Side-chain changes in a nanobody directed at an AlpA family protein

The target is an AlpA family phage regulatory protein from Enterobacteriaceae, possibly a single domain: MTPEFISLDQAAAHFGISRSSIYNARRWHRPLFPRPVSLSIDRKHEYRFAELSEFLQNVAGDLLAKANAKREAAK

The starting binder is a nanobody, numbered sequentially along its chain: EVQLVESGGGLVQPGGSLRLSCTTSTSISSFSAVGWYRQAPGKQRELVASIFSRGGTAYADSMKGRFTISRDNARNTVFLEMNNLTTEDTAVYYCNAFTLDEDGNPDAYWGQGTQVTVSS

Structure prediction before any mutation:
Amino acid sequence: MTPEFISLDQAAAHFGISRSSIYNARRWHRPLFPRPVSLSIDRKHEYRFAELSEFLQNVAGDLLAKANAKREAAK
Amino acid sequence: EVQLVESGGGLVQPGGSLRLSCTTSTSISSFSAVGWYRQAPGKQRELVASIFSRGGTAYADSMKGRFTISRDNARNTVFLEMNNLTTEDTAVYYCNAFTLDEDGNPDAYWGQGTQVTVSS
């Protein structure tokens, strides 16, 4: 199941990688990181899943592949 | 020990071009990303371009269309082609290799930097 919008915490769970992986990928490549869908001062930022996925596939692609392989092996 | 060696910097006139090279002591594909950062006097170091282990490339917005990153995996070399240079491009350019382990811990390796000076 692929949501249209996702938070960073939800993305960590979705891809099976740590929150630290996402935060450090962002920190080292901040100009490439997607903008949030809407600015809510008092709410979690959400991102378009396609944009966040593309960023993570580039910066952390090997990590995402390893996480997916582990999920498939556990079936 | 990971070592990065930059070359190709120098003095160039506005509108000119330069090609930077970064040779790594280990396979480029062993890193999550290899790329270029630059730092002008009195400014923070900023990302210019990256090439990722899986082949994708990305550029900071101000560099799009003028700079091209590429790699030669057989020679462990990453290139930055810089075209239509202006005085605003004057900076020390650093090669960076970045990796992310399975726990999310980052490692980064830097070259010594190569000076690019754009002046008439």

The site is mostly helical. The binder's CDR3 lies along target S21, N24, W28 and H29 and reaches K66 and K70, CDR2 meets target L32, N58, V59 and D62, and framework residues touch target W28, P31 and L32. All structures and binding outcomes here are computed, and none has been measured. Changes always refer to binder residues, and each variant is built on and compared with the best design so far.

As a result of S53G/N96R/E102V, predicted affinity falls. In CDR3, R96 gains hydrogen bonds to target H29 and the W28 backbone, but V102 only rests against target K66, where glutamate formed salt bridges to K66 and K70. G53 in CDR2 gives up a hydrogen bond to target D62. The polar losses may outweigh the gains, and the starting design stays.

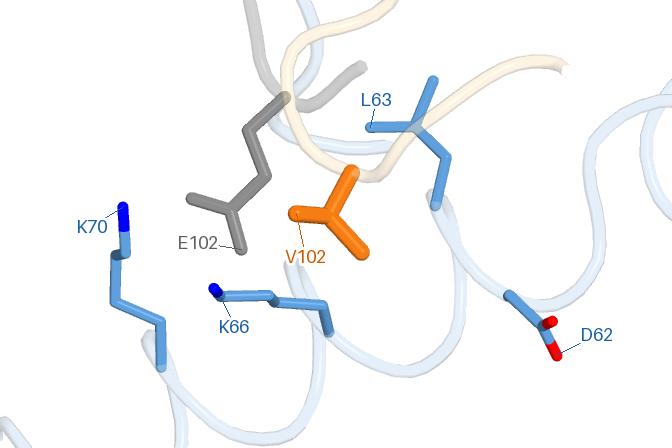
E102V near target D62, L63, K66 and K70, with the old side chain gray, the new one orange and target residues blue. Dashes in these pictures mark polar contacts in a single prediction; some don't hold up in repeat predictions, and the text doesn't count them.

For R54N/P106L, the prediction is much worse binding. R54 in CDR2 formed a salt bridge with target D62, and P106 in CDR3 lay against target N24. Asparagine removes the charge and leucine adds bulk, but the variant cannot be placed reliably, so neither effect can be traced.

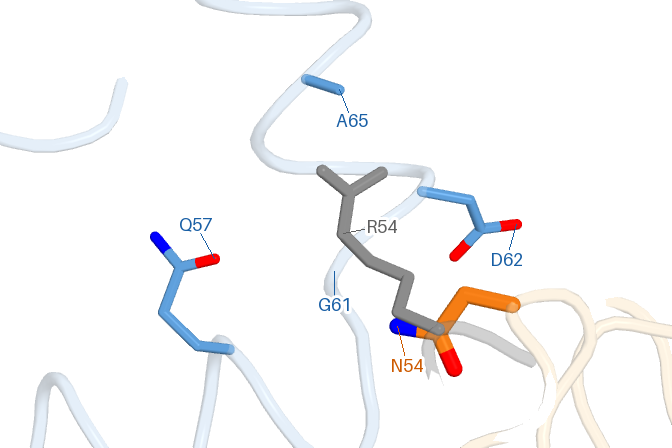
R54N near target Q57, G61, D62 and A65.

G56N/A108I is expected to leave the binder holding the target more tightly. Where glycine grazed target N58, the N56 amide in CDR2 packs against it and forms a hydrogen bond. In CDR3, I108 keeps alanine's contact with target W28 and offers the ring more nonpolar surface. These features appear to compensate for binder S53 and R54 losing their bonds to target D62. Both changes are kept.

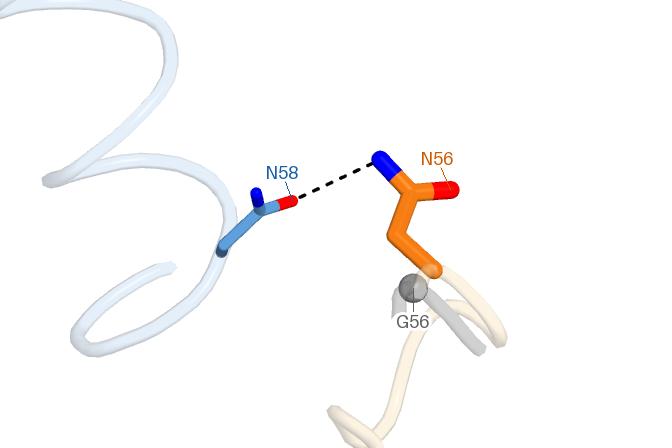
G56N beside target N58.

With R54N/A58G, predicted binding moves upward. R54 by now lies against target Q57 and N58, and the shorter asparagine preserves its hydrogen bond to N58. G58 in CDR2 largely withdraws from target L32, while binder F52 gains contact with L32 and binder L47 with target H29. Removing the methyl group may let these neighbors settle closer. This becomes the best design so far.

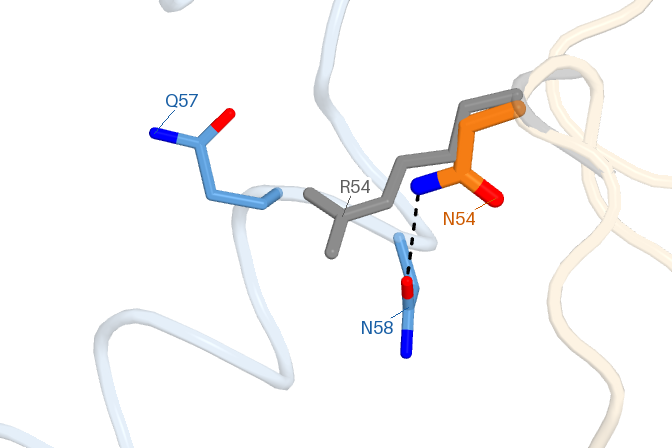
R54N near target Q57 and N58.

S50H/E102L brings a large loss of predicted affinity. H50 in CDR2 packs and hydrogen-bonds with target H29, which serine hardly reached, but binder L47 loses its contact there. L102 touches target K66 without glutamate's salt bridge. Crowding at H29 and the missing charge are both plausible causes.

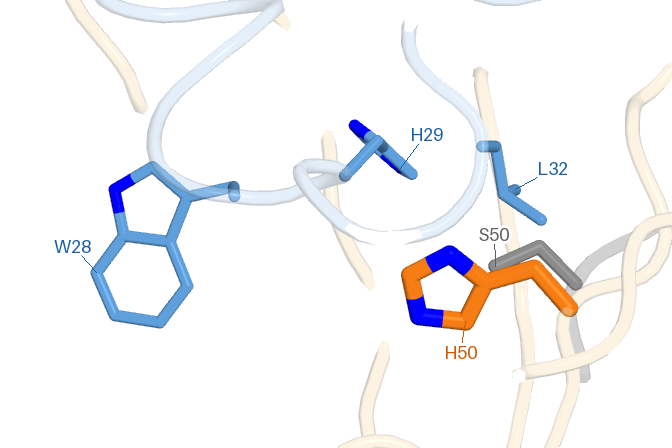
S50H among target W28, H29 and L32.

In short, E102D/P106L is predicted to bind much worse. The shorter D102 forms its salt bridge with target K70 instead of K66. L106 leaves proline's place against target N24 and W28 for S21 and A25. Keeping the negative charge is not enough here, perhaps because the loop sits differently.

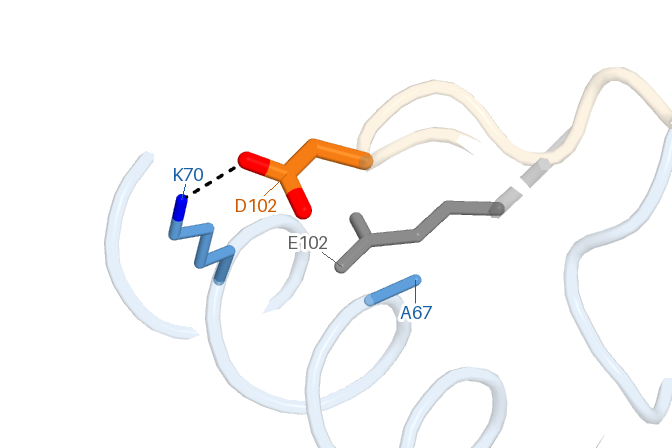
E102D near target A67 and K70, with the old binder laid onto the new pose.

N54R/F98L/P106F is expected to loosen binding greatly. No dependable pose emerges to show the new contacts. Besides restoring arginine at 54, the variant removes the CDR3 ring that lay against target W28, H29 and V59, and puts a bulky ring where proline fitted beside target N24 and W28.

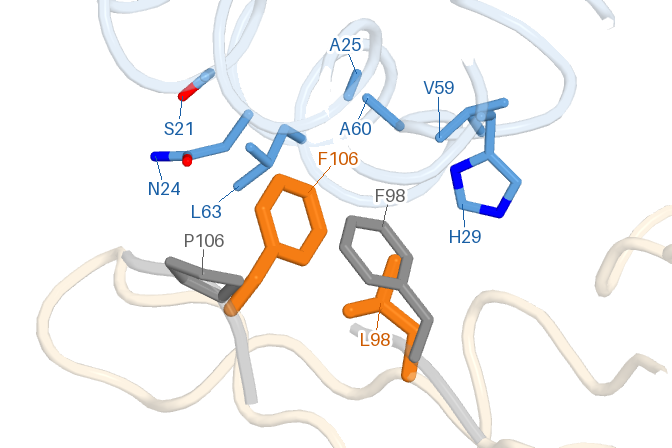
P106F and F98L near target S21, N24, A25, H29 and V59, with the variant laid onto the earlier pose.

For F52R/P106D, expected binding drops steeply, and the binder's placement is uncertain. F52 covered target L32, N58 and V59, and P106 met target N24 and W28. Both nonpolar side chains become charged, which could be costly against these uncharged surfaces.

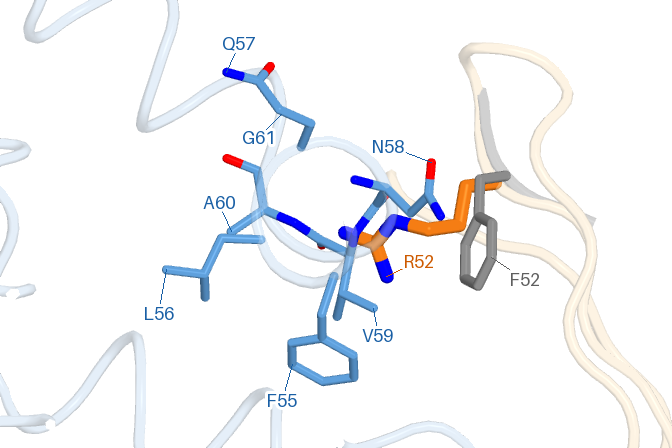
F52R near target Q57, N58, V59 and A60, with the variant laid onto the earlier pose.

As a result of F52Y/P106Q, much of the predicted affinity is lost. Y52 trades contact with target L32 for a hydrogen bond to target H29, and Q106 stays on target N24 while bonding to W28. Binder N56 no longer packs on target N58, nor binder F98 on target V59. The added hydrogen bonds seem a poor exchange for that packing.

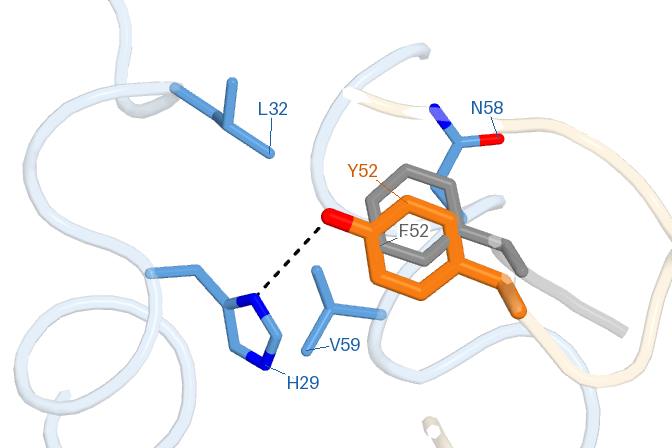
F52Y among target H29, L32, N58 and V59.

For N54D/N56E/L100Y, the predicted outcome is far weaker binding. Two CDR2 amides that bonded to target N58 become acids, which normally cannot donate hydrogen bonds. Tyrosine also enlarges the CDR3 leucine lying against target S21 and L63. With no trustworthy model of the complex, these remain only possible causes.

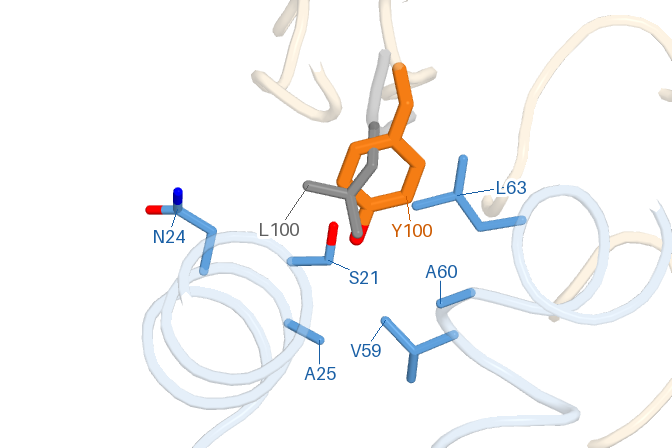
L100Y near target S21, N24, A25 and L63, with the variant laid onto the earlier pose.

S32R/F98Q/I108L is predicted to leave the binder far less tightly bound, and its position is unresolved. A long cation replaces the CDR1 serine that skimmed target N58 and V59, and leucine reshapes the side chain that met target W28. Glutamine at 98 removes the aromatic surface facing target W28, H29 and V59, a plausible liability.

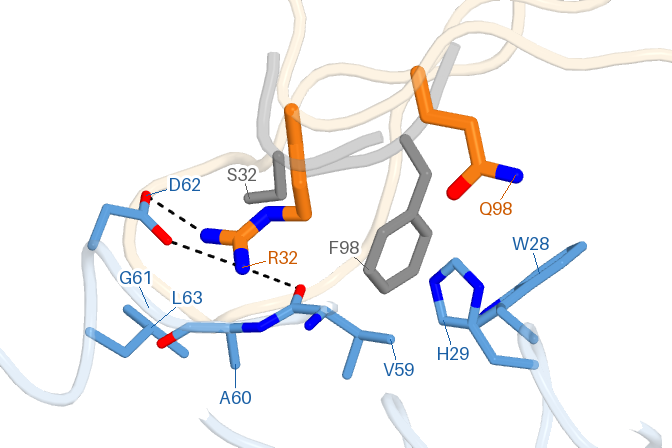
F98Q and S32R near target W28, H29, V59 and D62.

With F98Y/L100K, modelled binding heads sharply downward. Y98 hydrogen-bonds to the target's W28 backbone and retains H29, but no longer packs on W28 or V59. K100 leaves target S21 and L63 for D62, without forming a salt bridge. The binder shifts, and its Y37 and G104 lose hydrogen bonds to target W28 and N24, suggesting that the nonpolar pair helped seat it.

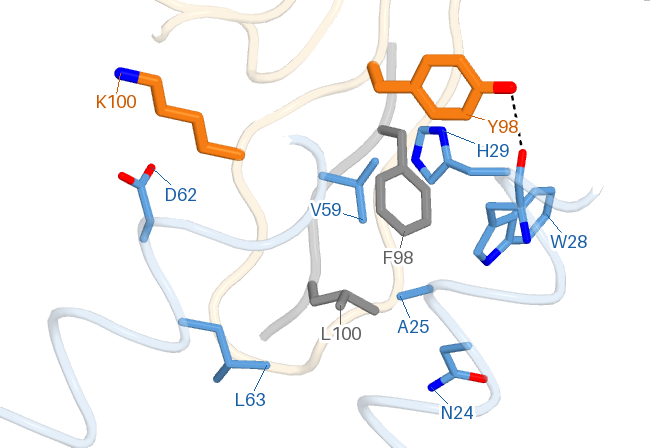
F98Y and L100K near target W28, H29, V59, D62 and L63.

G58F/G104Y causes a large fall in predicted affinity and yields no credible pose. G58 lay just off target L32, and G104 in CDR3 bonded through its backbone to target N24. Aromatic rings may not fit where glycine allowed a close approach.

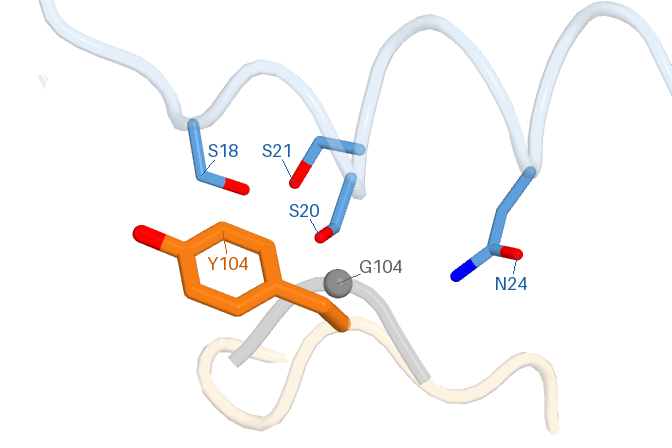
G104Y near target S18, S20, S21 and N24.

The computed result for S32G/S50L/Y59F is much poorer binding. G32 and, in CDR2, F59 remain as marginal to the interface as their predecessors. L50 packs on target H29, while binder L47 loses H29 and binder W110 loses target W28. Histidine at 50 also coincided with L47 losing this contact, so a larger residue there may compete for space.

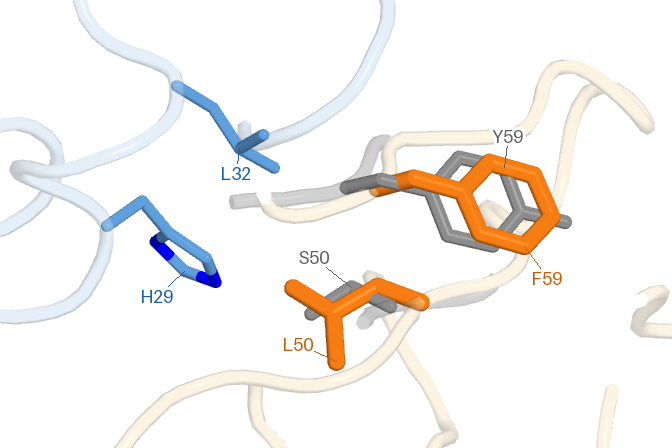
S50L and Y59F near target H29 and L32.

S32Y/I108Y is expected to weaken binding severely. Tyrosines replace a small serine near target N58 and V59 and the isoleucine against target W28. Excess bulk is a possible cause, but the modelled placement is too uncertain to confirm it.

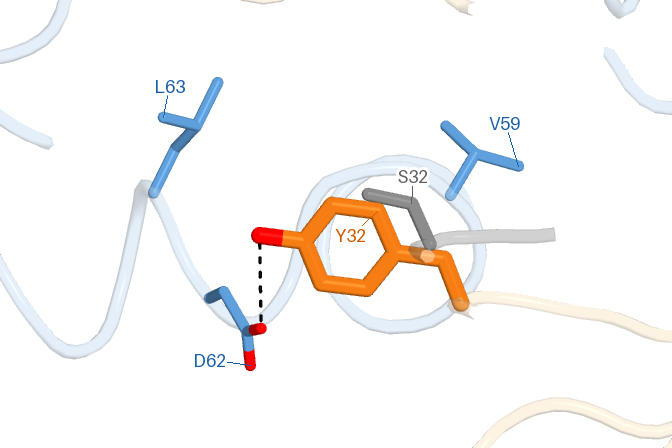
S32Y near target V59, D62 and L63.

For G58H/L100R/P106D, the computed trend is steeply down, again without a reliable pose. Histidine adds a ring near target L32, and charges replace the leucine on target S21 and L63 and the proline on target N24 and W28. Each could disturb a close fit.

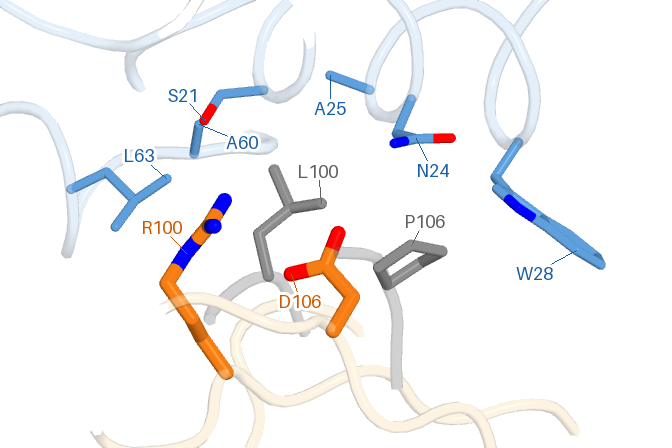
L100R and P106D near target S21, N24, W28 and L63, with the variant laid onto the earlier pose.

As a result of S32N/A33S/P106A, predicted affinity rises. In CDR1, N32 turns a glancing contact into hydrogen bonds with target D62 and the V59 backbone. S33 packs and hydrogen-bonds with target H29, which alanine scarcely touched. A106 keeps target N24 but releases W28. The new bonds from compact side chains plausibly explain the gain, although the three changes are not separated. All are kept.

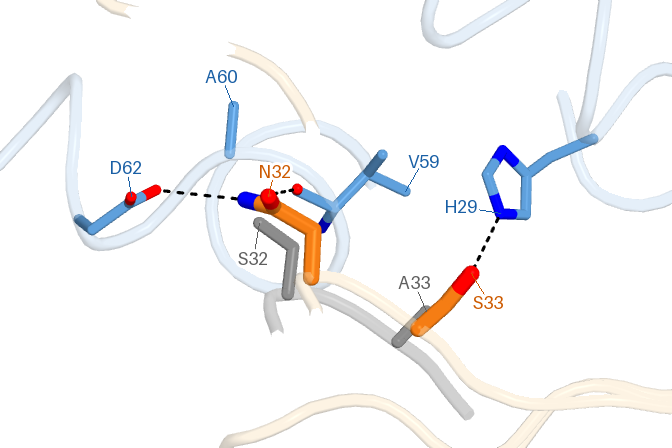
S32N and A33S near target H29, V59, A60 and D62.

This last variant is the best overall, with a confidently modelled interface and far better predicted binding than the start. It carries S32N/A33S/R54N/G56N/A58G/P106A/A108I: EVQLVESGGGLVQPGGSLRLSCTTSTSISSFNSVGWYRQAPGKQRELVASIFSNGNTGYADSMKGRFTISRDNARNTVFLEMNNLTTEDTAVYYCNAFTLDEDGNADIYWGQGTQVTVSS

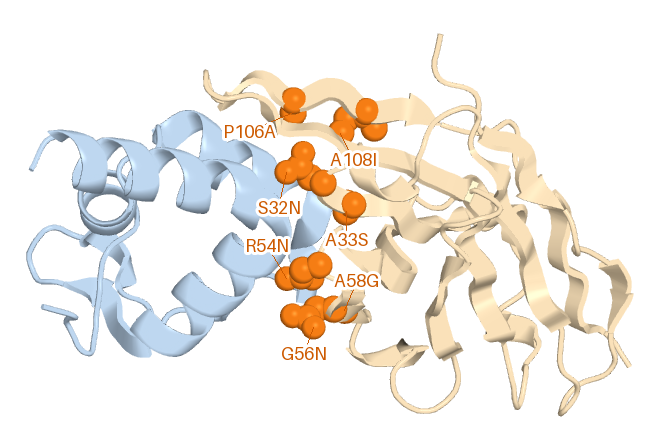
The final complex, with the target pale blue, the binder pale orange and side chains that differ from the start as orange spheres.

The predictions favor a nonpolar core on this target: binder F98 against target N24, W28, H29 and V59, I108 on target W28, L100 on target S21 and L63, F52 on target N58 and V59, and framework L47 on target H29, P31 and L32. Around it they favor small, neutral hydrogen-bonding groups, with asparagines at binder 54 and 56 for target N58, asparagine at 32 for target V59 and D62, and serine at 33 for target H29. Binder Y37 bonds to the target's W28 backbone, and binder G104 to target N24. Acidic residues suit the basic edges, where binder E102 pairs with target K66 and binder D61 with target R35.

The predictions disfavor charged or more polar replacements at binder 52, 98 and 100, loss of glutamate at 102, and bulky side chains at 32, 50, 58 and 104. At 106, only alanine replaces proline in a variant predicted to improve. Because every variant combines changes, these preferences are inferences from groups of changes, and none is established for a single residue.